Designing a nanobody against a helicase/UvrB N-terminal domain

The target is a bacterial helicase/UvrB N-terminal domain-containing protein, possibly just one domain of it: MKSTKRIDKVIIVINEAHLLLTEQQEIIKNKFNNKHYDYENLSVPMGGWNLEQMEDEVQKIKNDPHCNHVVFVSPIPYMIKRLSYISGYAHIDHCRLANGPLVGNNTFVYVFHNDKREKKELPNGKIIQAIAKTGWQLV

The starting nanobody, numbered sequentially along its chain: QVQLQESGGGLVQAGGSLRLSCAASGSTSGIEQMGWYRQAPGKQRELVAVIQGEFISYADSVKGRFTISRDNAKNTVYLQMDSLRPEDTAVYYCNAKLSGYGNAAYWGQGTQVTVSS

The two are predicted to dock like this:
Amino acid sequence: MKSTKRIDKVIIVINEAHLLLTEQQEIIKNKFNNKHYDYENLSVPMGGWNLEQMEDEVQKIKNDPHCNHVVFVSPIPYMIKRLSYISGYAHIDHCRLANGPLVGNNTFVYVFHNDKREKKELPNGKIIQAIAKTGWQLV
Amino acid sequence: QVQLQESGGGLVQAGGSLRLSCAASGSTSGIEQMGWYRQAPGKQRELVAVIQGEFISYADSVKGRFTISRDNAKNTVYLQMDSLRPEDTAVYYCNAKLSGYGNAAYWGQGTQVTVSS
Repeated sequence: MKSTKRIDKVIIVINEAHLLLTEQQEIIKNKFNNKHYDYENLSVPMGGWNLEQMEDEVQKIKNDPHCNHVVFVSPIPYMIKRLSYISGYAHIDHCRLANGPLVGNNTFVYVFHNDKREKKELPNGKIIQAIAKTGWQLV
Repeated sequence: QVQLQESGGGLVQAGGSLRLSCAASGSTSGIEQMGWYRQAPGKQRELVAVIQGEFISYADSVKGRFTISRDNAKNTVYLQMDSLRPEDTAVYYCNAKLSGYGNAAYWGQGTQVTVSS
């Protein structure tokens, strides 16, 4: 009989029109070592959220009893600002588990970044620079 | 080119279950995400569930009642719909997104799900 409870959650913030690239999936899996983590996508509507909606999502995350790792694939500056407020010296570098509430900051924010660009030809023949499919870093 | 064929829709009483299937054919090697959207009369199309590898997303309204799964060998996505409610009545569309940014998405023709009281 297994009674292990998951205590960490990885929340992936991604626009519903976008998908995780293969390299991004591998980075997420390696970062969190695929152990005892629940992955949950937070799909951003194509039209986005207004401030009230973004704050509602922030509050859901802050009130979640899990130790939340929030990965922004689709960056949302308001939510990144609201969730990234961490007093580094006042918080440990990981959540602690006890028989009661978690101690310290229970939300950690990560953002995908890519320095690489690649040339891409649009259907109308125009050539643009697009973010490359590889070269992703999770910061 | 990718073709998507939905099946499994129909009429069911509230509280009942249905299982939708969507098979992809054609140039399927680049498909990264598959999933389901739905559109009720007079409403905008909304995401129901999508799956990409281990990464699954559900609309809040269906969490705990619907389960998405995928058979990569068959290029088929499934939606198990349990505890159906009249408000789940809609045309359900299969969607497949290929790797990359932008417009590489394909849609099925849709299958009607009707939940009666």

All structures and effects on binding here are a model's predictions, presumably reasonable but not measured.

What does F55L+Y101S+A104E do to the starting design? Predicted binding is reduced, and the model cannot place the nanobody reliably. Its CDR2 residue Phe55 originally nestles against the target's Ile12, Leu20, Gln25, Ile28, Lys29 and Tyr39, a largely nonpolar patch that leucine may fill less well. Tyr101 and Ala104 in CDR3 have no steady contacts to lose, but their mutations could also contribute.

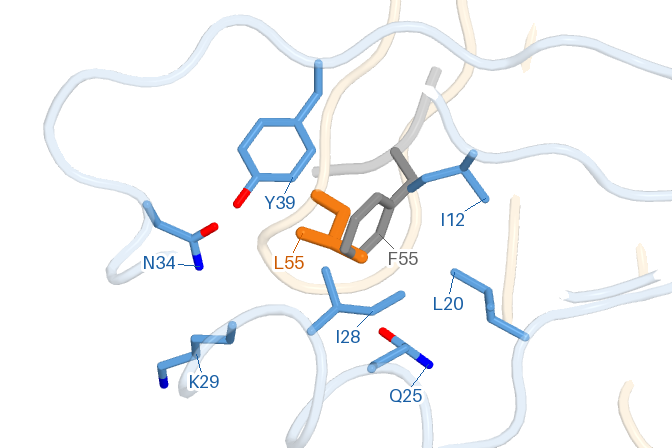
F55L near target Ile12, Leu20 and Tyr39, with the old side chain gray, the new one orange and target residues blue. These views use one predicted model apiece and draw its polar contacts as dashes; the description keeps to bonds found in a majority of the models.

How does F55L+Y101S+A105E compare with the start? Predicted binding is again reduced, with no dependable pose. The nanobody's Ala105 also lacks steady contacts, so suspicion falls on the two shared mutations, especially the loss of the Phe55 ring.

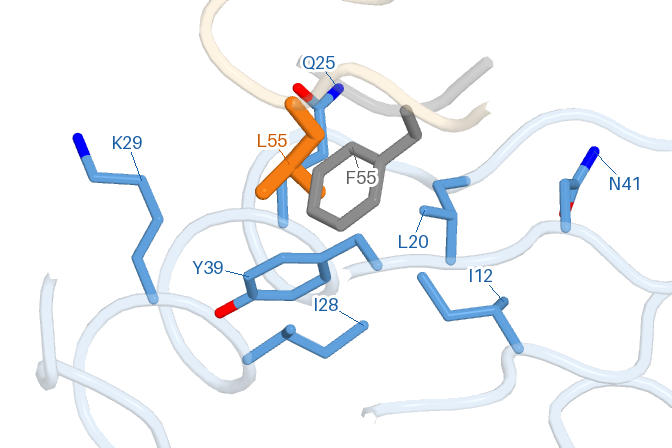
F55L among target Leu20, Ile28 and Tyr39.

What about E54W+S57H+L98I? Predicted binding is reduced and the pose becomes uncertain. In the starting nanobody, Glu54 rests against target Lys29, Ser57 touches target Asn41 and hydrogen-bonds to Ser43, and Leu98 grazes target Leu19. Two bulky rings might crowd CDR2, though no single mutation can be blamed.

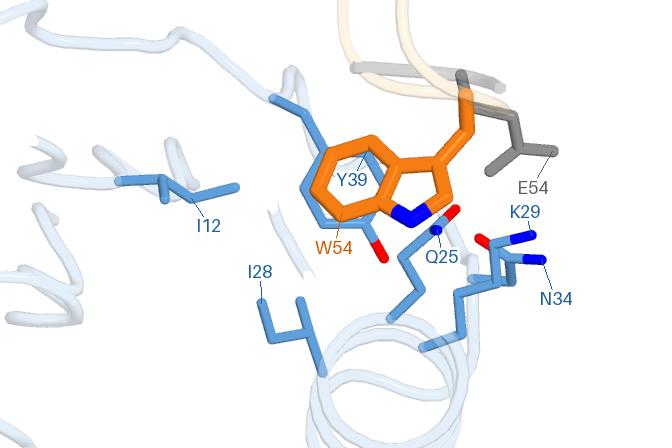
E54W overlaid on the earlier pose, near target Lys29 and Tyr39.

How does F55Y+S57T+G100R fare? It reduces predicted binding and yields no reliable complex. Tyrosine brings a hydroxyl toward the target's nonpolar patch, threonine adds a methyl at a hydrogen-bonding position, and arginine replaces a flexible CDR3 glycine with no steady contact. Any of these could matter.

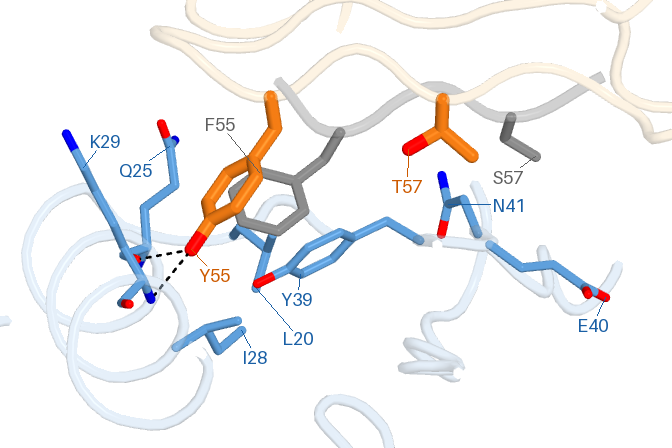
F55Y and S57T near target Leu20, Tyr39 and Asn41.

What happens with G53A alone? Predicted binding is improved, making this the current lead. In CDR2, Gly53 has no steady partner, while alanine just brushes target Gln25. Elsewhere, the nanobody's Glu54 gains contact with target Tyr39 and its Asn103 with target Leu19, while Phe55 stops packing against target Lys29 and Ser57 against target Asn41. The methyl may help by restricting the loop's shape.

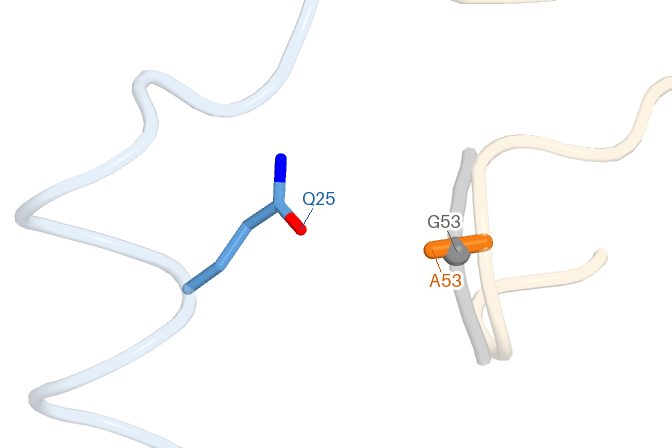
G53A beside target Gln25.

What follows from adding Q52E+F55Y+N103S? Predicted binding is sharply reduced, leaving no trustworthy pose. The lead's Gln52 lies against target Leu19 and Leu20 and hydrogen-bonds to the Leu20 backbone. Glutamate would put a charge there and remove a hydrogen-bond donor. Changing the nanobody's Phe55 could add to the cost, as could shortening Asn103, which bonds to the backbone of target Ala17.

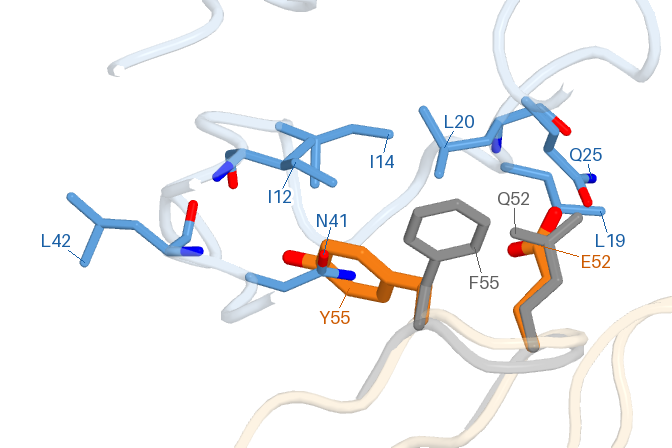
F55Y and Q52E overlaid on the earlier pose, near target Leu19 and Leu20.

Where does E54R+I56Y+S99M take the design? Predicted binding is improved, and all three mutations join the current lead. Arg54 gives up glutamate's salt bridge to target Lys29 and sits near that like charge, but it packs against target Tyr37 and hydrogen-bonds to the backbones of Tyr37 and Tyr39. Tyr56 keeps isoleucine's backbone bond to target Asn41, adds one to Tyr39, and lies along Asp38, Tyr39 and Glu40.

In CDR3, Met99 reaches target Leu19 and Leu21, where serine only skims Leu19, and framework Leu47 now meets target Glu16. Fuller pairing with the target's strand and extra nonpolar contact plausibly share the credit.

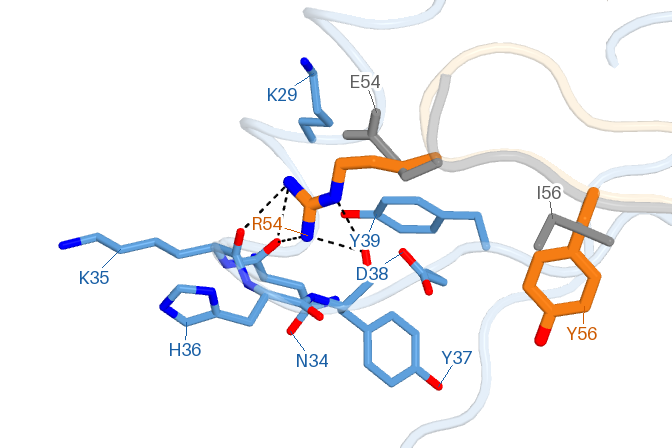
E54R and I56Y near target Lys29, Tyr37, Asp38 and Tyr39.

What is the effect of R54Q+L98F+N103W? Predicted binding is greatly reduced, and the model finds no convincing placement. Glutamine may not reproduce the contacts of the nanobody's Arg54 with target Tyr37. Alternatively, large rings replacing Leu98 and Asn103 may crowd the space around target Leu19.

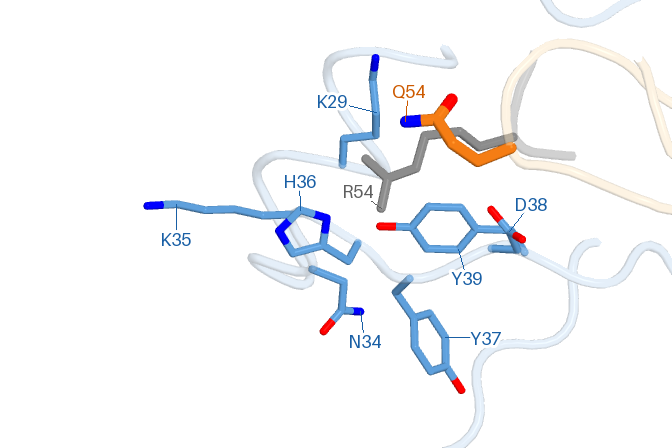
R54Q overlaid on the earlier pose, near target Lys29 and Tyr37.

And F55V+Y56I+N103K? A large reduction in predicted binding follows, with the pose unresolved. Both neighboring CDR2 rings disappear, probably sacrificing contact with the target's nonpolar patch and strand, while lysine brings a charge near target Leu19. Isoleucine serves at position 56 in earlier leads, so it need not be the sole cause.

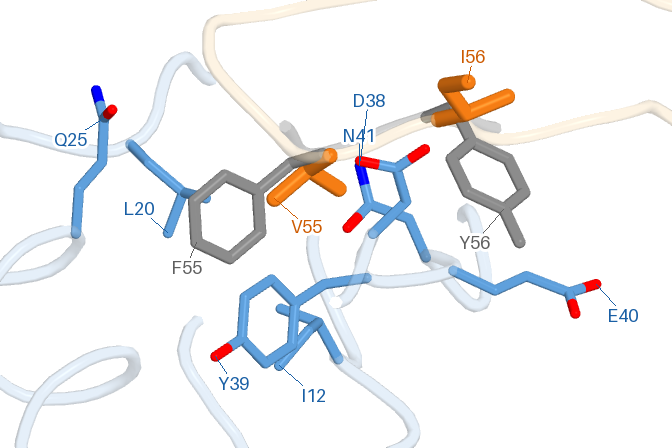
F55V and Y56I overlaid on the earlier pose, near target Leu20, Tyr39 and Glu40.

What does Y56L do by itself? Predicted binding is strongly reduced, and no reliable pose remains. Leucine could in principle make the same backbone hydrogen bonds, which suggests that the tyrosine side chain, spread over target Asp38 to Glu40, helps hold this lead in place.

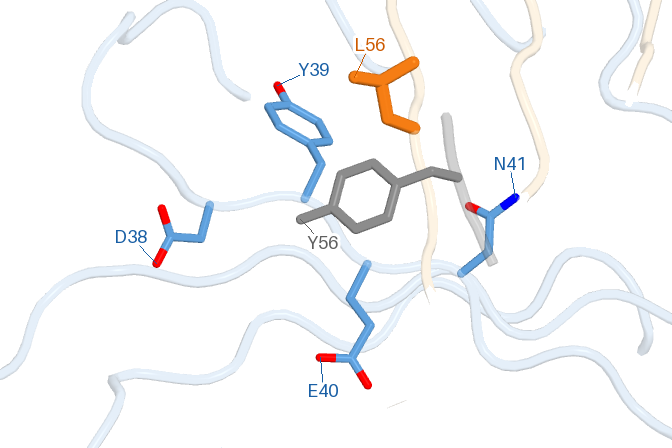
Y56L beside target Asp38, Tyr39, Glu40 and Asn41.

How does F55L behave alone? It greatly reduces predicted binding and leaves the placement in doubt. Leucine is still hydrophobic, so the patch around target Ile12, Leu20, Ile28 and Tyr39 appears to need phenylalanine's size and flat shape too.

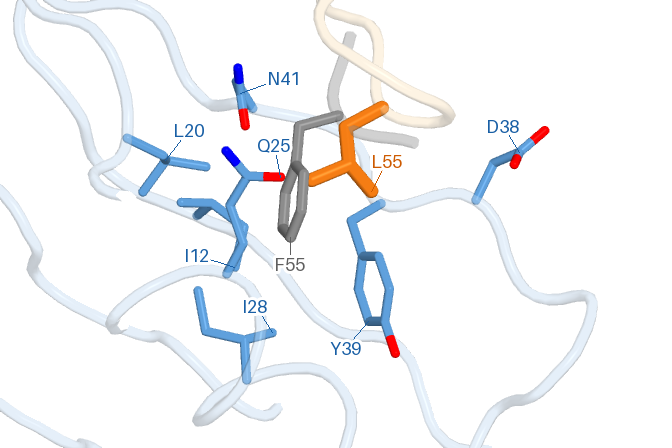
F55L overlaid on the earlier pose, among target Ile12, Leu20, Ile28 and Tyr39.

What comes of L98V+Y101D+A104E? Predicted binding is improved, and this design becomes the current lead. Where the nanobody's Tyr101 has no steady partner, Asp101 settles against target Lys120 and forms a salt bridge. Val98 grazes target Leu19 as leucine does, Glu104 finds no lasting contact, and Arg54 stops packing against target Tyr37. The new charge pair is the likeliest explanation, although it is not tested alone.

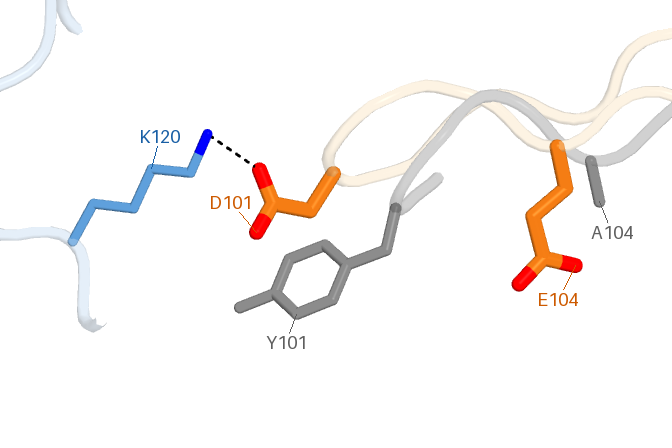
Y101D and A104E, with target Lys120.

How does the lead respond to E32D+R54F+F55L? Predicted binding is heavily reduced, without a credible pose. F55L, already costly alone, may be enough to explain this. In addition, the shorter Asp32 in CDR1 may reach target Leu19 less well, and Phe54 lacks the side-chain donors of Arg54, which now hydrogen-bonds to the backbone of target Lys35.

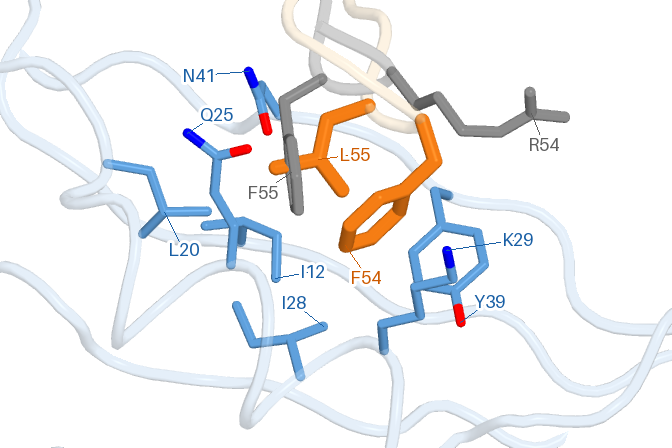
F55L and R54F near target Leu20, Lys29 and Tyr39.

What about Y56R? Predicted binding is much reduced, and the nanobody has no assured position. Although target Asp38 and Glu40 are acidic, a positive charge does not replace tyrosine here. As with leucine, the missing aromatic ring is a likely reason.

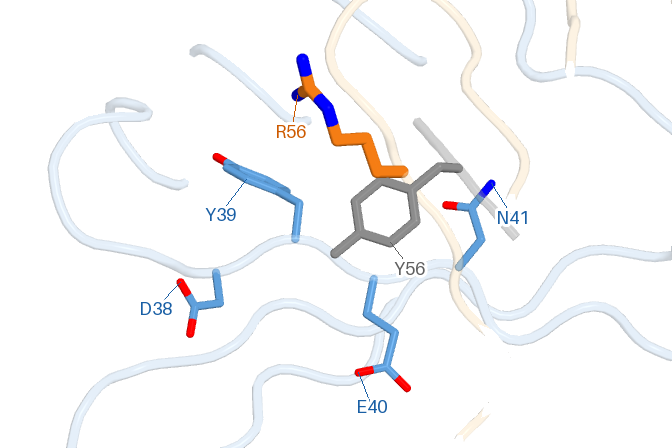
Y56R beside target Asp38, Tyr39 and Glu40.

What does S57D change? It reduces predicted binding steeply, leaving the complex uncertain. The lead's Ser57 hydrogen-bonds to target Asn41 and Ser43. Aspartate is larger and charged, and its side chain normally cannot donate a hydrogen bond, so it probably fits these partners poorly.

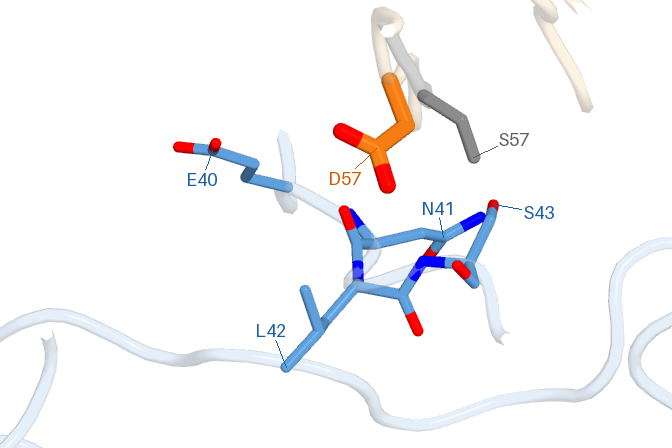
S57D overlaid on the earlier pose, near target Asn41 and Ser43.

How does E32S+F55Y+Y56V turn out? Predicted binding is markedly reduced, with no believable pose. Serine offers target Leu19 less surface than glutamate, tyrosine adds a hydroxyl at the nonpolar patch, and valine removes the ring along the target's strand. The other replacements of the nanobody's Tyr56 make that loss a strong suspect.

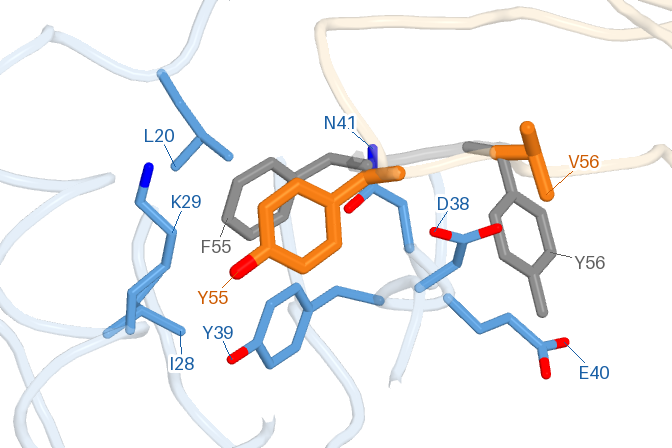
F55Y and Y56V overlaid on the earlier pose, near target Leu20, Tyr39 and Glu40.

What happens with K97M? Predicted binding is greatly reduced, and confidence in the pose is lost. Lys97 in CDR3 lies against target Leu19, which ought to suit methionine as well, so the contacts do not explain this result.

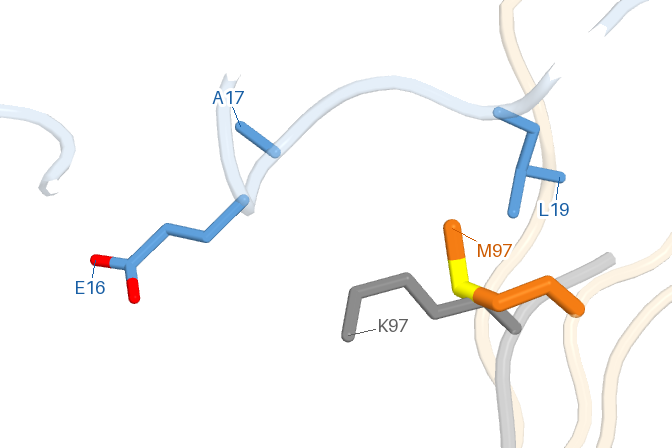
K97M near target Glu16, Ala17 and Leu19.

The best design overall carries G53A+E54R+I56Y+L98V+S99M+Y101D+A104E. Its predicted binding is greatly improved over the start, with moderate confidence in the modelled interface.

Its sequence is: QVQLQESGGGLVQAGGSLRLSCAASGSTSGIEQMGWYRQAPGKQRELVAVIQARFYSYADSVKGRFTISRDNAKNTVYLQMDSLRPEDTAVYYCNAKVMGDGNEAYWGQGTQVTVSS

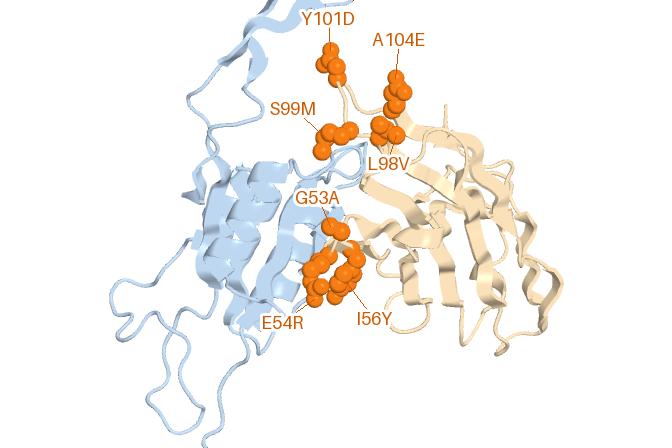
The final complex, with the target pale blue, the nanobody pale orange and side chains that differ from the start as orange spheres.

For this target, the predictions favor an interface centered on CDR2: Phe55 in the nonpolar patch, Tyr56 along the target's strand, and a small hydroxyl at position 57 facing target Asn41 and Ser43. Single mutations support each of these, along with Ala53 and Lys97. Combined mutations give less direct support for Arg54 bonding to the target's backbone, hydrophobic Met99 against target Leu19 and Leu21, and acidic Asp101 opposite target Lys120. The nanobody's Gln52, Glu32 and Asn103 also cover target Leu19, and framework Asp60 and Lys63 form salt bridges with target Lys60 and Glu40, though none is tested alone.

The predictions argue against giving up either ring at nanobody positions 55 and 56, placing aspartate at 57, or exchanging Lys97 for methionine. Tyrosine at 55 and bulky rings at 54 appear only in combinations with reduced predicted binding, so they also call for caution.